# A minibinder against the strand and loops of an L,D-transpeptidase domain

A loop tryptophan was the most distinctive residue of the site, which also took in a β-strand and a helical tyrosine. The target was an L,D-TPase catalytic domain-containing protein from Bacillaceae, and its partner was a 93-residue minibinder.

Target sequence, possibly a single domain: MKAGMVLKIPELSILEAQSSKGYEVKVDKSKNILTVYYNSKVVRKFSVGTGKDQSLTPEGSFKIVNKVEKPWYNPENIRGGAPENPLGSHWLGLNVPGTNGFIYGIHGTNNPSSIGNYVSLGCIRMHNADVKWLYDTLPLQTPVHIFSS

Starting binder sequence: SSSEEKRRIVEELVEEFRKKLEELGVKFKIKLEPIREGEFRVTIVVEPESDELERKVNQALNEFINKLSGHGMIVFLEQKSDGKTIRFTLEIQ

Backbone model:
């Protein structure tokens, strides 16, 4: 099977479609683990908190559609950056069908002890340092796949 | 073309949003940039003097995004905070 010819793949015409820059996120609800891939290789794993009822955290393939530093917590009118804000330091919104990207997301916490547990009403919670890493690293449109193994 | 009609709608909605910020009395700057055919970037920098003014800016931004989506556009948002300054970067497709 030794070919004397070389196959050329034109890479430059593909680069315009790489808005996610090779990143992909997978969230396993049964393990409460968020895994970040770069070019199909695992680069980070984080513990997360997910919905108490499996149906509260939607499963499917989504994209990050907004990234917000110091998000306001509107239900209780808590300003962004306040120590009592349950969203913590950052918000990454997901395009769950029927929503505008501000209903379901990945966010920080003001309660680190909730991480690794099934305590949220539907969002994915992370330690503030971990969600900051996601905010700093993941471009808009990064794919996020949420499933149960 | 449908791309030119989309541009006109985006320009109209940006102007409507600008007027809302003027009514609020917040210090702001807005830049609309075509990126490629049918795609735009809107950069909005605001410096709200109070939490209440920031809340009203957030409400106005949400309304702006909802109107864009109501015209069938996909909107991506990055919001950064640096002291008193808030930068919203919208990518509209």

Binder strand 3 paired with the backbone of target Val65, Lys67 and Glu69, while binder helix 2 lay against target Trp72. Each step introduced binder mutations into the current lead, the best design up to that point. All structures and outcomes came from computation, and none was measured.

## The paired strand and the tryptophan loop

The first step combined p.Glu78Tyr and p.Gln79Met. Binder Glu78 had only grazed target Lys67, Tyr135 and Leu140, whereas binder Gln79 had touched target Val68 and hydrogen-bonded through its backbone to target Lys67, Glu69 and Tyr135. Predicted affinity decreased sharply. The methionine kept the glutamine's contacts and the tyrosine settled against target Lys67 and Tyr135, so the contacts did not explain the loss.

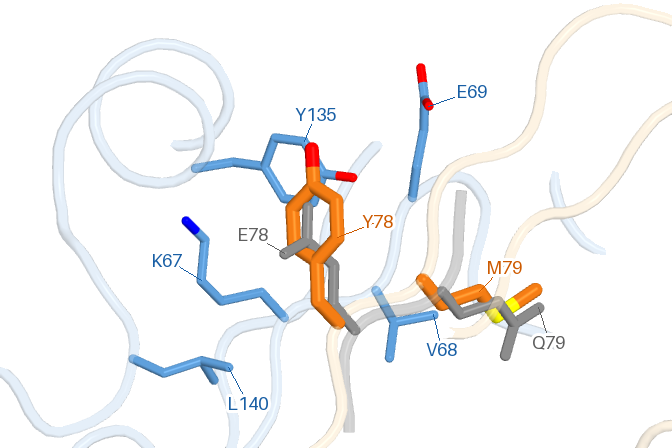
Binder p.Gln79Met and p.Glu78Tyr, with old side chains in gray, new ones in orange, and target Lys67, Val68, Glu69 and Tyr135 in blue. Throughout, dashed lines are the polar contacts of just the one model drawn; the text follows the consensus of the predictions, so the two can differ.

Next came p.Glu54Trp, p.Arg55Thr, p.Gln79Arg and p.Ser81Lys. Binder Glu54 had hydrogen-bonded to target Trp72, binder Arg55 had touched target Trp72 and Asn77, and binder Gln79 and Ser81 had bonded to the target strand. The variant underperformed badly in silico. It yielded no reliable placement on the target, and no single mutation could be blamed.

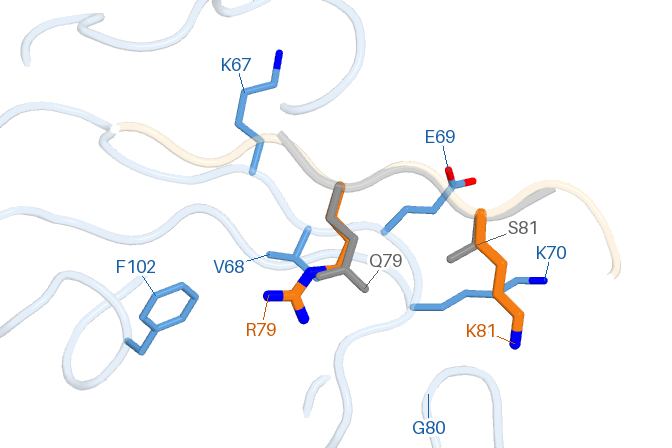
Binder p.Gln79Arg and p.Ser81Lys, overlaid on the earlier pose beside target Lys67, Val68, Glu69 and Lys70.

The third step joined p.Asp51Trp, p.Glu54Trp, p.Phe76Asp and p.Ser81Lys. Binder Asp51 and Glu54 had met target Trp72, binder Phe76 had covered target Val65 and Gln141, and binder Ser81 had bonded to target Glu69. The set was predicted to be very harmful. The complex could not be modelled with confidence; crowding around target Trp72 and a charge beside target Val65 were possible causes.

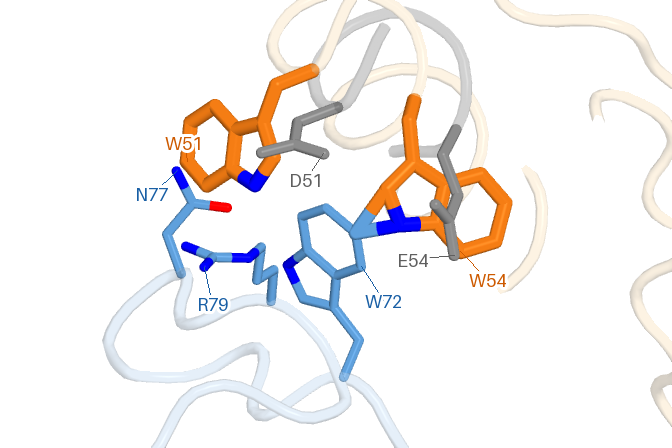
Binder p.Asp51Trp and p.Glu54Trp with target Trp72, Asn77 and Arg79.

In the fourth step, p.Asp51Asn and p.Glu54Asp altered the same partners of target Trp72, alongside p.Leu77Ile and p.Glu78Pro. Binder Leu77, next to the lightly engaged Glu78, had paired with target Val65 and Lys67 and touched target Asn66 and Phe102. The modelled interaction got much weaker, and no dependable arrangement emerged. Proline lacks an amide hydrogen and restricts the backbone, so it may have distorted the strand, although its effect was not isolated.

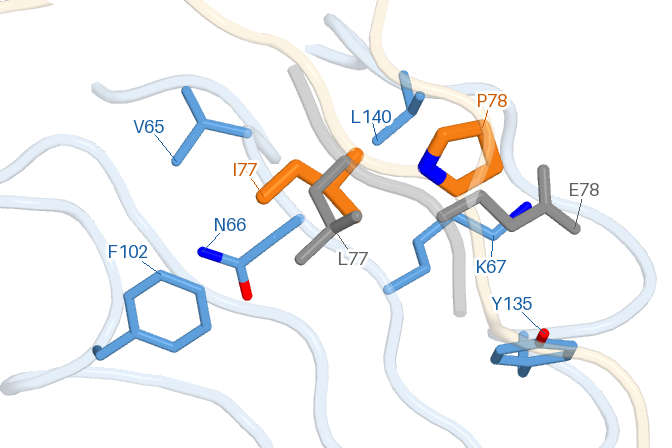
Binder p.Leu77Ile and p.Glu78Pro, superimposed on the earlier pose near target Val65, Asn66, Lys67 and Phe102.

## The nonpolar surface around target Val65, Val68 and Phe102

The starting design, still the current lead, then received p.Asn62Met and p.Leu77Phe. Binder Asn62 had made no consistent contact, while the side chain of binder Leu77 had rested on target Asn66 and Phe102. Predicted affinity increased, and both mutations were carried forward. The methionine reached target Phe102, the phenylalanine added target Val68 to the leucine's contacts, and binder Glu78 gained a hydrogen bond to target Tyr135. Fuller burial of nonpolar surface probably helped, through either mutation or both.

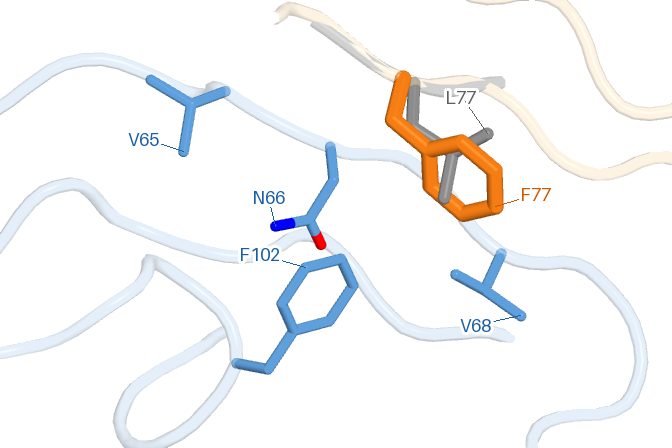
Binder p.Leu77Phe among target Val65, Asn66, Val68 and Phe102.

The sixth step comprised p.Arg55Lys, p.Phe76Val, p.Phe77Pro and p.Glu78Ser. The arginine had touched target Trp72, the phenylalanines had lain along the target strand, and the glutamate had engaged target Lys67 and Tyr135. These mutations were expected to reduce affinity greatly. The binder's position became uncertain, plausibly because proline at binder position 77 could not donate a backbone hydrogen bond for strand pairing.

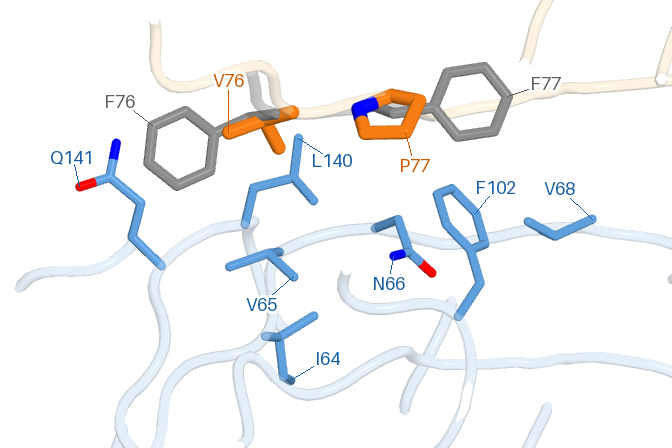
Binder p.Phe77Pro and p.Phe76Val, laid over the earlier pose with target Val65, Val68, Phe102 and Gln141.

The following step paired p.Phe76Leu with p.Lys80Arg. Binder Phe76 had contacted target Val65 and Gln141, and binder Lys80 had scarcely reached target Glu69 and Tyr135. This variant outperformed the current lead in silico and replaced it. The binder shifted, with the leucine keeping the ring's partners and the arginine lying against target Tyr135, which lost its hydrogen bond to binder Glu78. Arginine's flat guanidinium group suits aromatic neighbours, though the smaller leucine might equally have eased the fit.

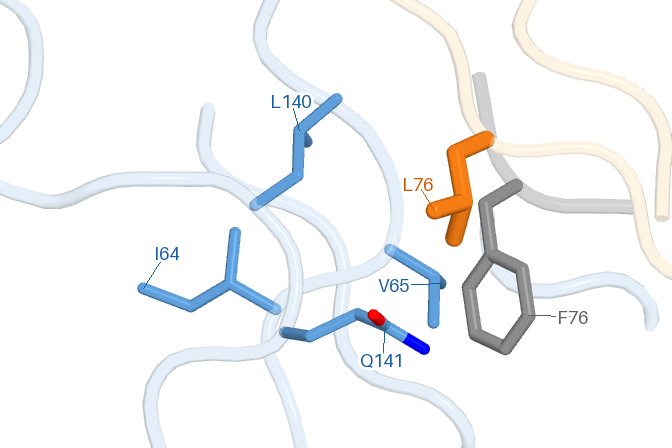
Binder p.Phe76Leu beside target Ile64, Val65, Leu140 and Gln141.

The eighth step introduced p.Arg55Phe and p.Phe77Glu. Binder Arg55 had leaned on target Trp72, and binder Phe77 on target Asn66, Val68 and Phe102. A large decrease in predicted affinity followed. In a shifted complex, the new phenylalanine still met target Trp72, but the glutamate retained only the backbone bonds. This suggested that strand pairing needed the support of nonpolar packing at binder position 77.

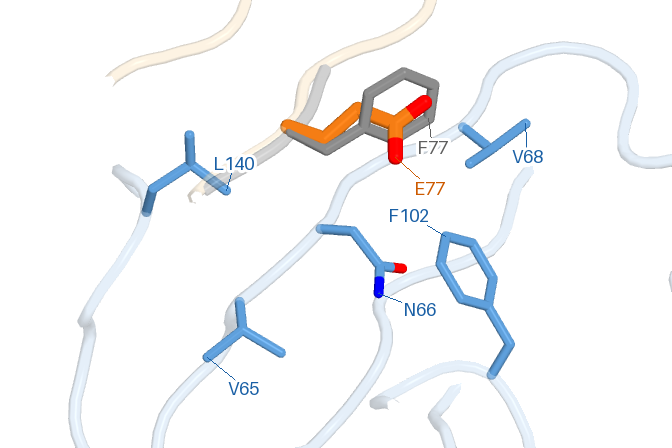
Binder p.Phe77Glu with target Val65, Asn66, Val68 and Phe102.

Then p.Ile65Val and p.Glu78Val replaced residues that had touched target Phe102 and Lys67, respectively. The pair was predicted to be harmless but brought no clear gain, and was not kept. Both contacts persisted as the binder moved, and binder Val78 also reached target Leu140. Binder Asp51 met target Arg79 and binder Asn66 bonded to target Asn100, but binder Arg80 left target Tyr135, so gains and losses may have cancelled.

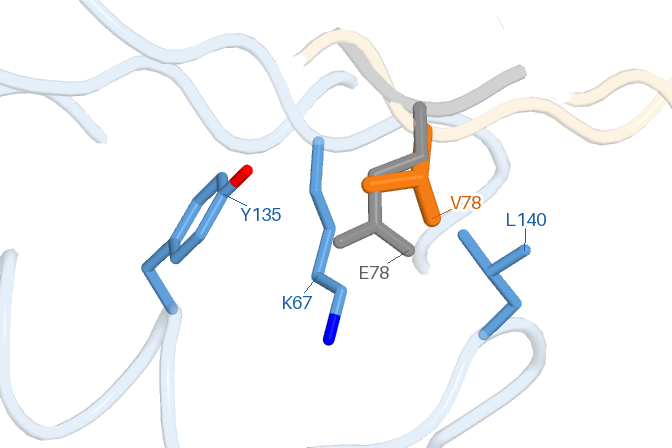
Binder p.Glu78Val near target Lys67, Tyr135 and Leu140.

## The flanking loops and the central strand

The tenth step brought together p.Arg36Ile, p.Asn66Leu, p.Ser69Gln and p.Ser81Val. Binder Arg36 and Ser69 had lacked stable contacts, binder Asn66 had brushed target Asn100, and the backbone of binder Ser81 had bonded to target Glu69. The modelled interaction got stronger, and all four mutations entered the current lead.

Binder Leu66 and Gln69 now pressed against target Asn100, the glutamine also hydrogen-bonding to its backbone. Binder Val81 kept the serine's bond and added packing against target Glu69 and Lys70, while binder Gln79 gained a bond to the backbone of target Glu69. Binder Ile36 found no lasting partner. Broader coverage of the loops was the likely benefit, though the credit could not be divided.

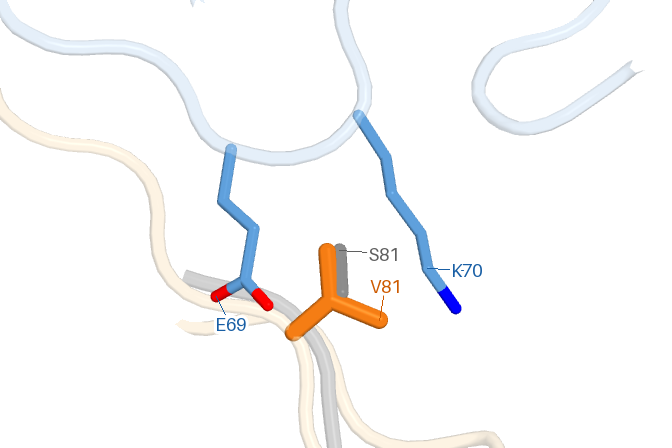
Binder p.Ser81Val beside target Glu69 and Lys70.

The next step applied p.Arg55Val, p.Leu76Met, p.Phe77Ile and p.Arg80His. The arginines had touched target Trp72 and Tyr135, respectively; the leucine, target Val65, Leu140 and Gln141; and the phenylalanine, target Asn66, Val68 and Phe102. In silico, the variant underperformed by a wide margin. The valine and methionine preserved their predecessors' contacts, but the isoleucine lost target Asn66 and Val68, the histidine hardly reached target Tyr135, and binder Leu66 left target Asn100. Thinner packing in several places probably accounted for the decline.

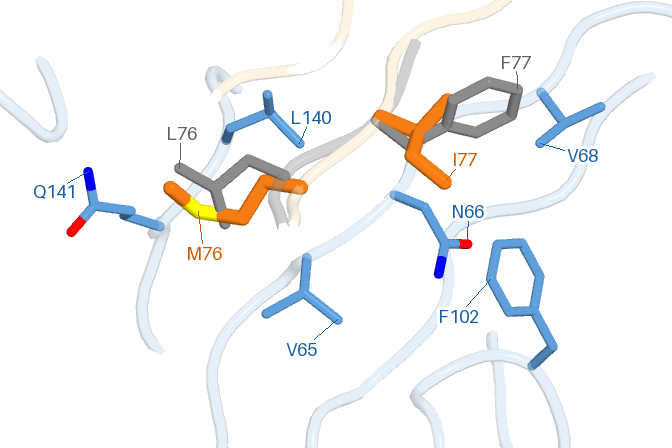
Binder p.Phe77Ile and p.Leu76Met among target Val65, Asn66, Val68, Phe102 and Leu140.

The twelfth step coupled p.Glu54Gln with p.Gln79Asp. Binder Glu54 had hydrogen-bonded to target Trp72, and binder Gln79 had paired with target Lys67 and Glu69. Together the mutations were expected to reduce affinity severely. The new glutamine touched target Trp72 without bonding, the aspartate lost the backbone-to-backbone bond with target Glu69, and binder Val81 parted from target Lys70. A carboxylate may have been the better acceptor for the indole NH, yet an unfavorable neighbour for acidic target Glu69.

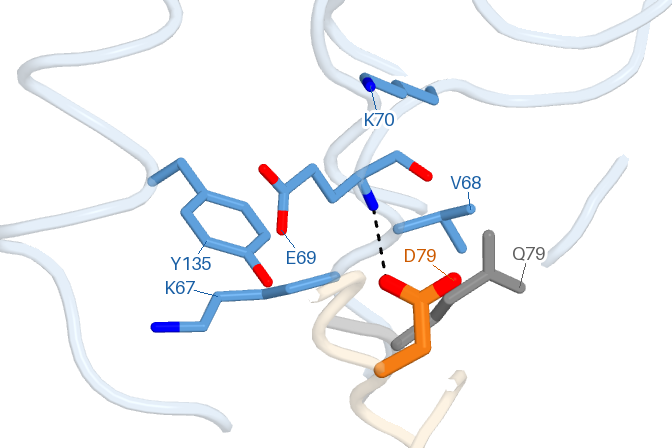
Binder p.Gln79Asp with target Lys67, Val68, Glu69, Lys70 and Tyr135.

With p.Gln69Leu and p.Leu76Ile, the following step changed the glutamine bonded to target Asn100 and the leucine contacting target Val65, Leu140 and Gln141. Predicted affinity decreased, though less steeply than in the preceding step. The binder shifted, the isoleucine kept the same partners, and binder Glu78 met target Tyr135. Binder Leu69 touched target Asn100 but could not hydrogen-bond to it, and binder Leu66 lost that contact, which pointed to a looser hold on this loop.

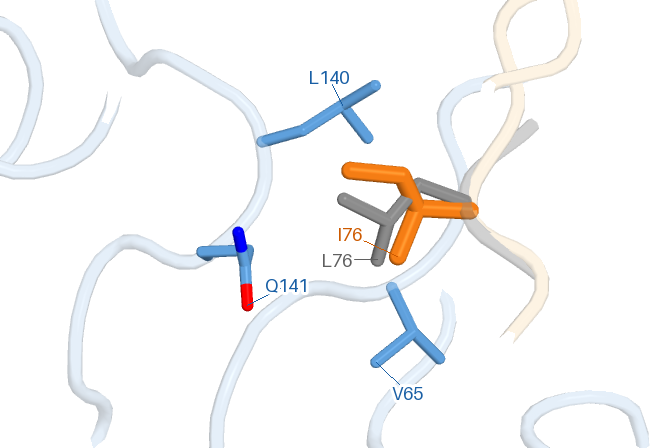
Binder p.Leu76Ile near target Val65, Leu140 and Gln141.

The fourteenth step consisted of p.Glu54Gln, p.Leu76Arg, p.Phe77Met and p.Glu78Arg. The old residues' partners had included target Trp72, Val65, Phe102 and Lys67, respectively. The combination was predicted to be highly harmful, and no trustworthy model of the complex resulted. Positive charges beside nonpolar target Val65 and basic target Lys67 might have contributed, as might removal of the aromatic ring.

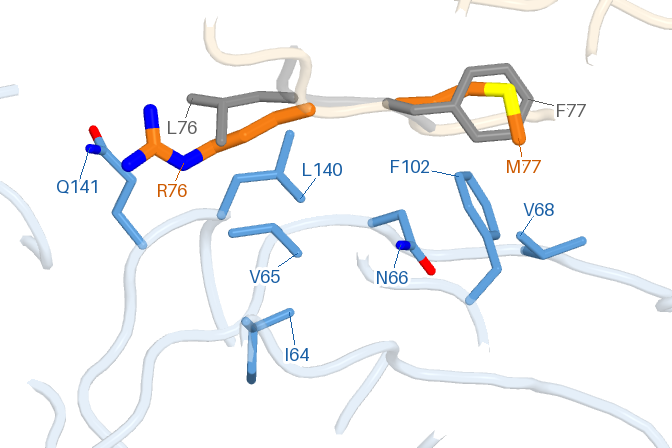
Binder p.Phe77Met and p.Leu76Arg, overlaid on the earlier pose with target Val65, Val68, Phe102 and Leu140.

In the fifteenth step, p.Leu76Met and p.Glu78Pro replaced the leucine lying on target Val65, Leu140 and Gln141 and the glutamate touching target Lys67. The modelled interaction got far weaker, leaving the binder's placement unresolved. Because methionine had preserved the local contacts earlier, whereas every proline variant lacked a reliable placement, strand distortion seemed the likelier cause.

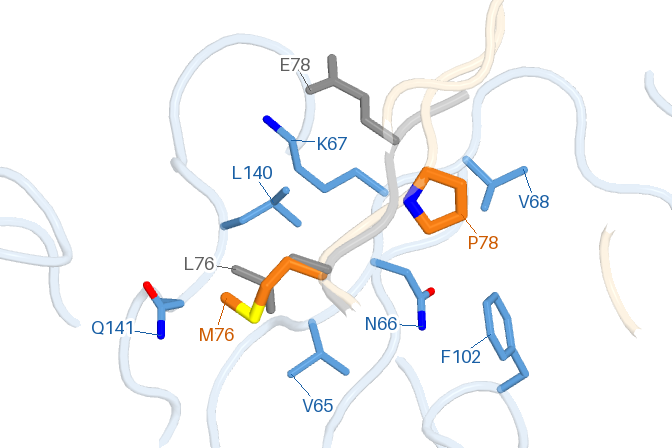
Binder p.Leu76Met and p.Glu78Pro, superimposed on the earlier pose beside target Val65, Lys67, Leu140 and Gln141.

## The interface as a whole

The best design came from the tenth step and far outperformed the starting binder in silico, with a confidently predicted interface. It carried p.Arg36Ile, p.Asn62Met, p.Asn66Leu, p.Ser69Gln, p.Phe76Leu, p.Leu77Phe, p.Lys80Arg and p.Ser81Val.

Final binder sequence: SSSEEKRRIVEELVEEFRKKLEELGVKFKIKLEPIIEGEFRVTIVVEPESDELERKVNQALMEFILKLQGHGMIVLFEQRVDGKTIRFTLEIQ

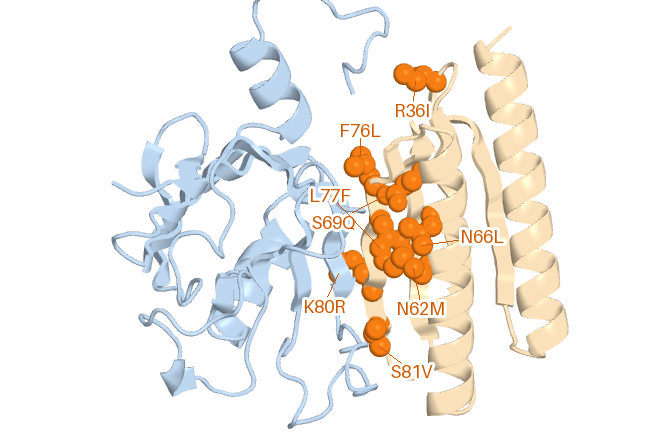
The whole final complex, with the target in pale blue, the binder in pale orange and side chains differing from the start as orange spheres.

The predictions favored a regular strand at binder positions 76 to 81, paired with the target backbone through positions 77 and 79. Since mutations always came in groups, individual side-chain preferences remained inferences. On the binder strand, they were leucine at 76 against target Val65 and Leu140, phenylalanine at 77 across target Val68 and Phe102, glutamine at 79, arginine at 80 against target Tyr135, and valine at 81 beside target Lys70. Position 78 accepted glutamate or valine.

On the binder helix, the predictions favored Asp51, Glu54 and Arg55 around target Trp72, with the glutamate accepting its hydrogen bond and the aspartate forming a salt bridge to target Arg79. Nonpolar binder residues at 62 and 65 covered target Phe102, while binder Leu66 and a hydrogen-bonding Gln69 held target Asn100. The predictions disfavored binders with proline in the strand, charged residues at 76, 77 or 79, or no side-chain hydrogen bond from 54 or 69.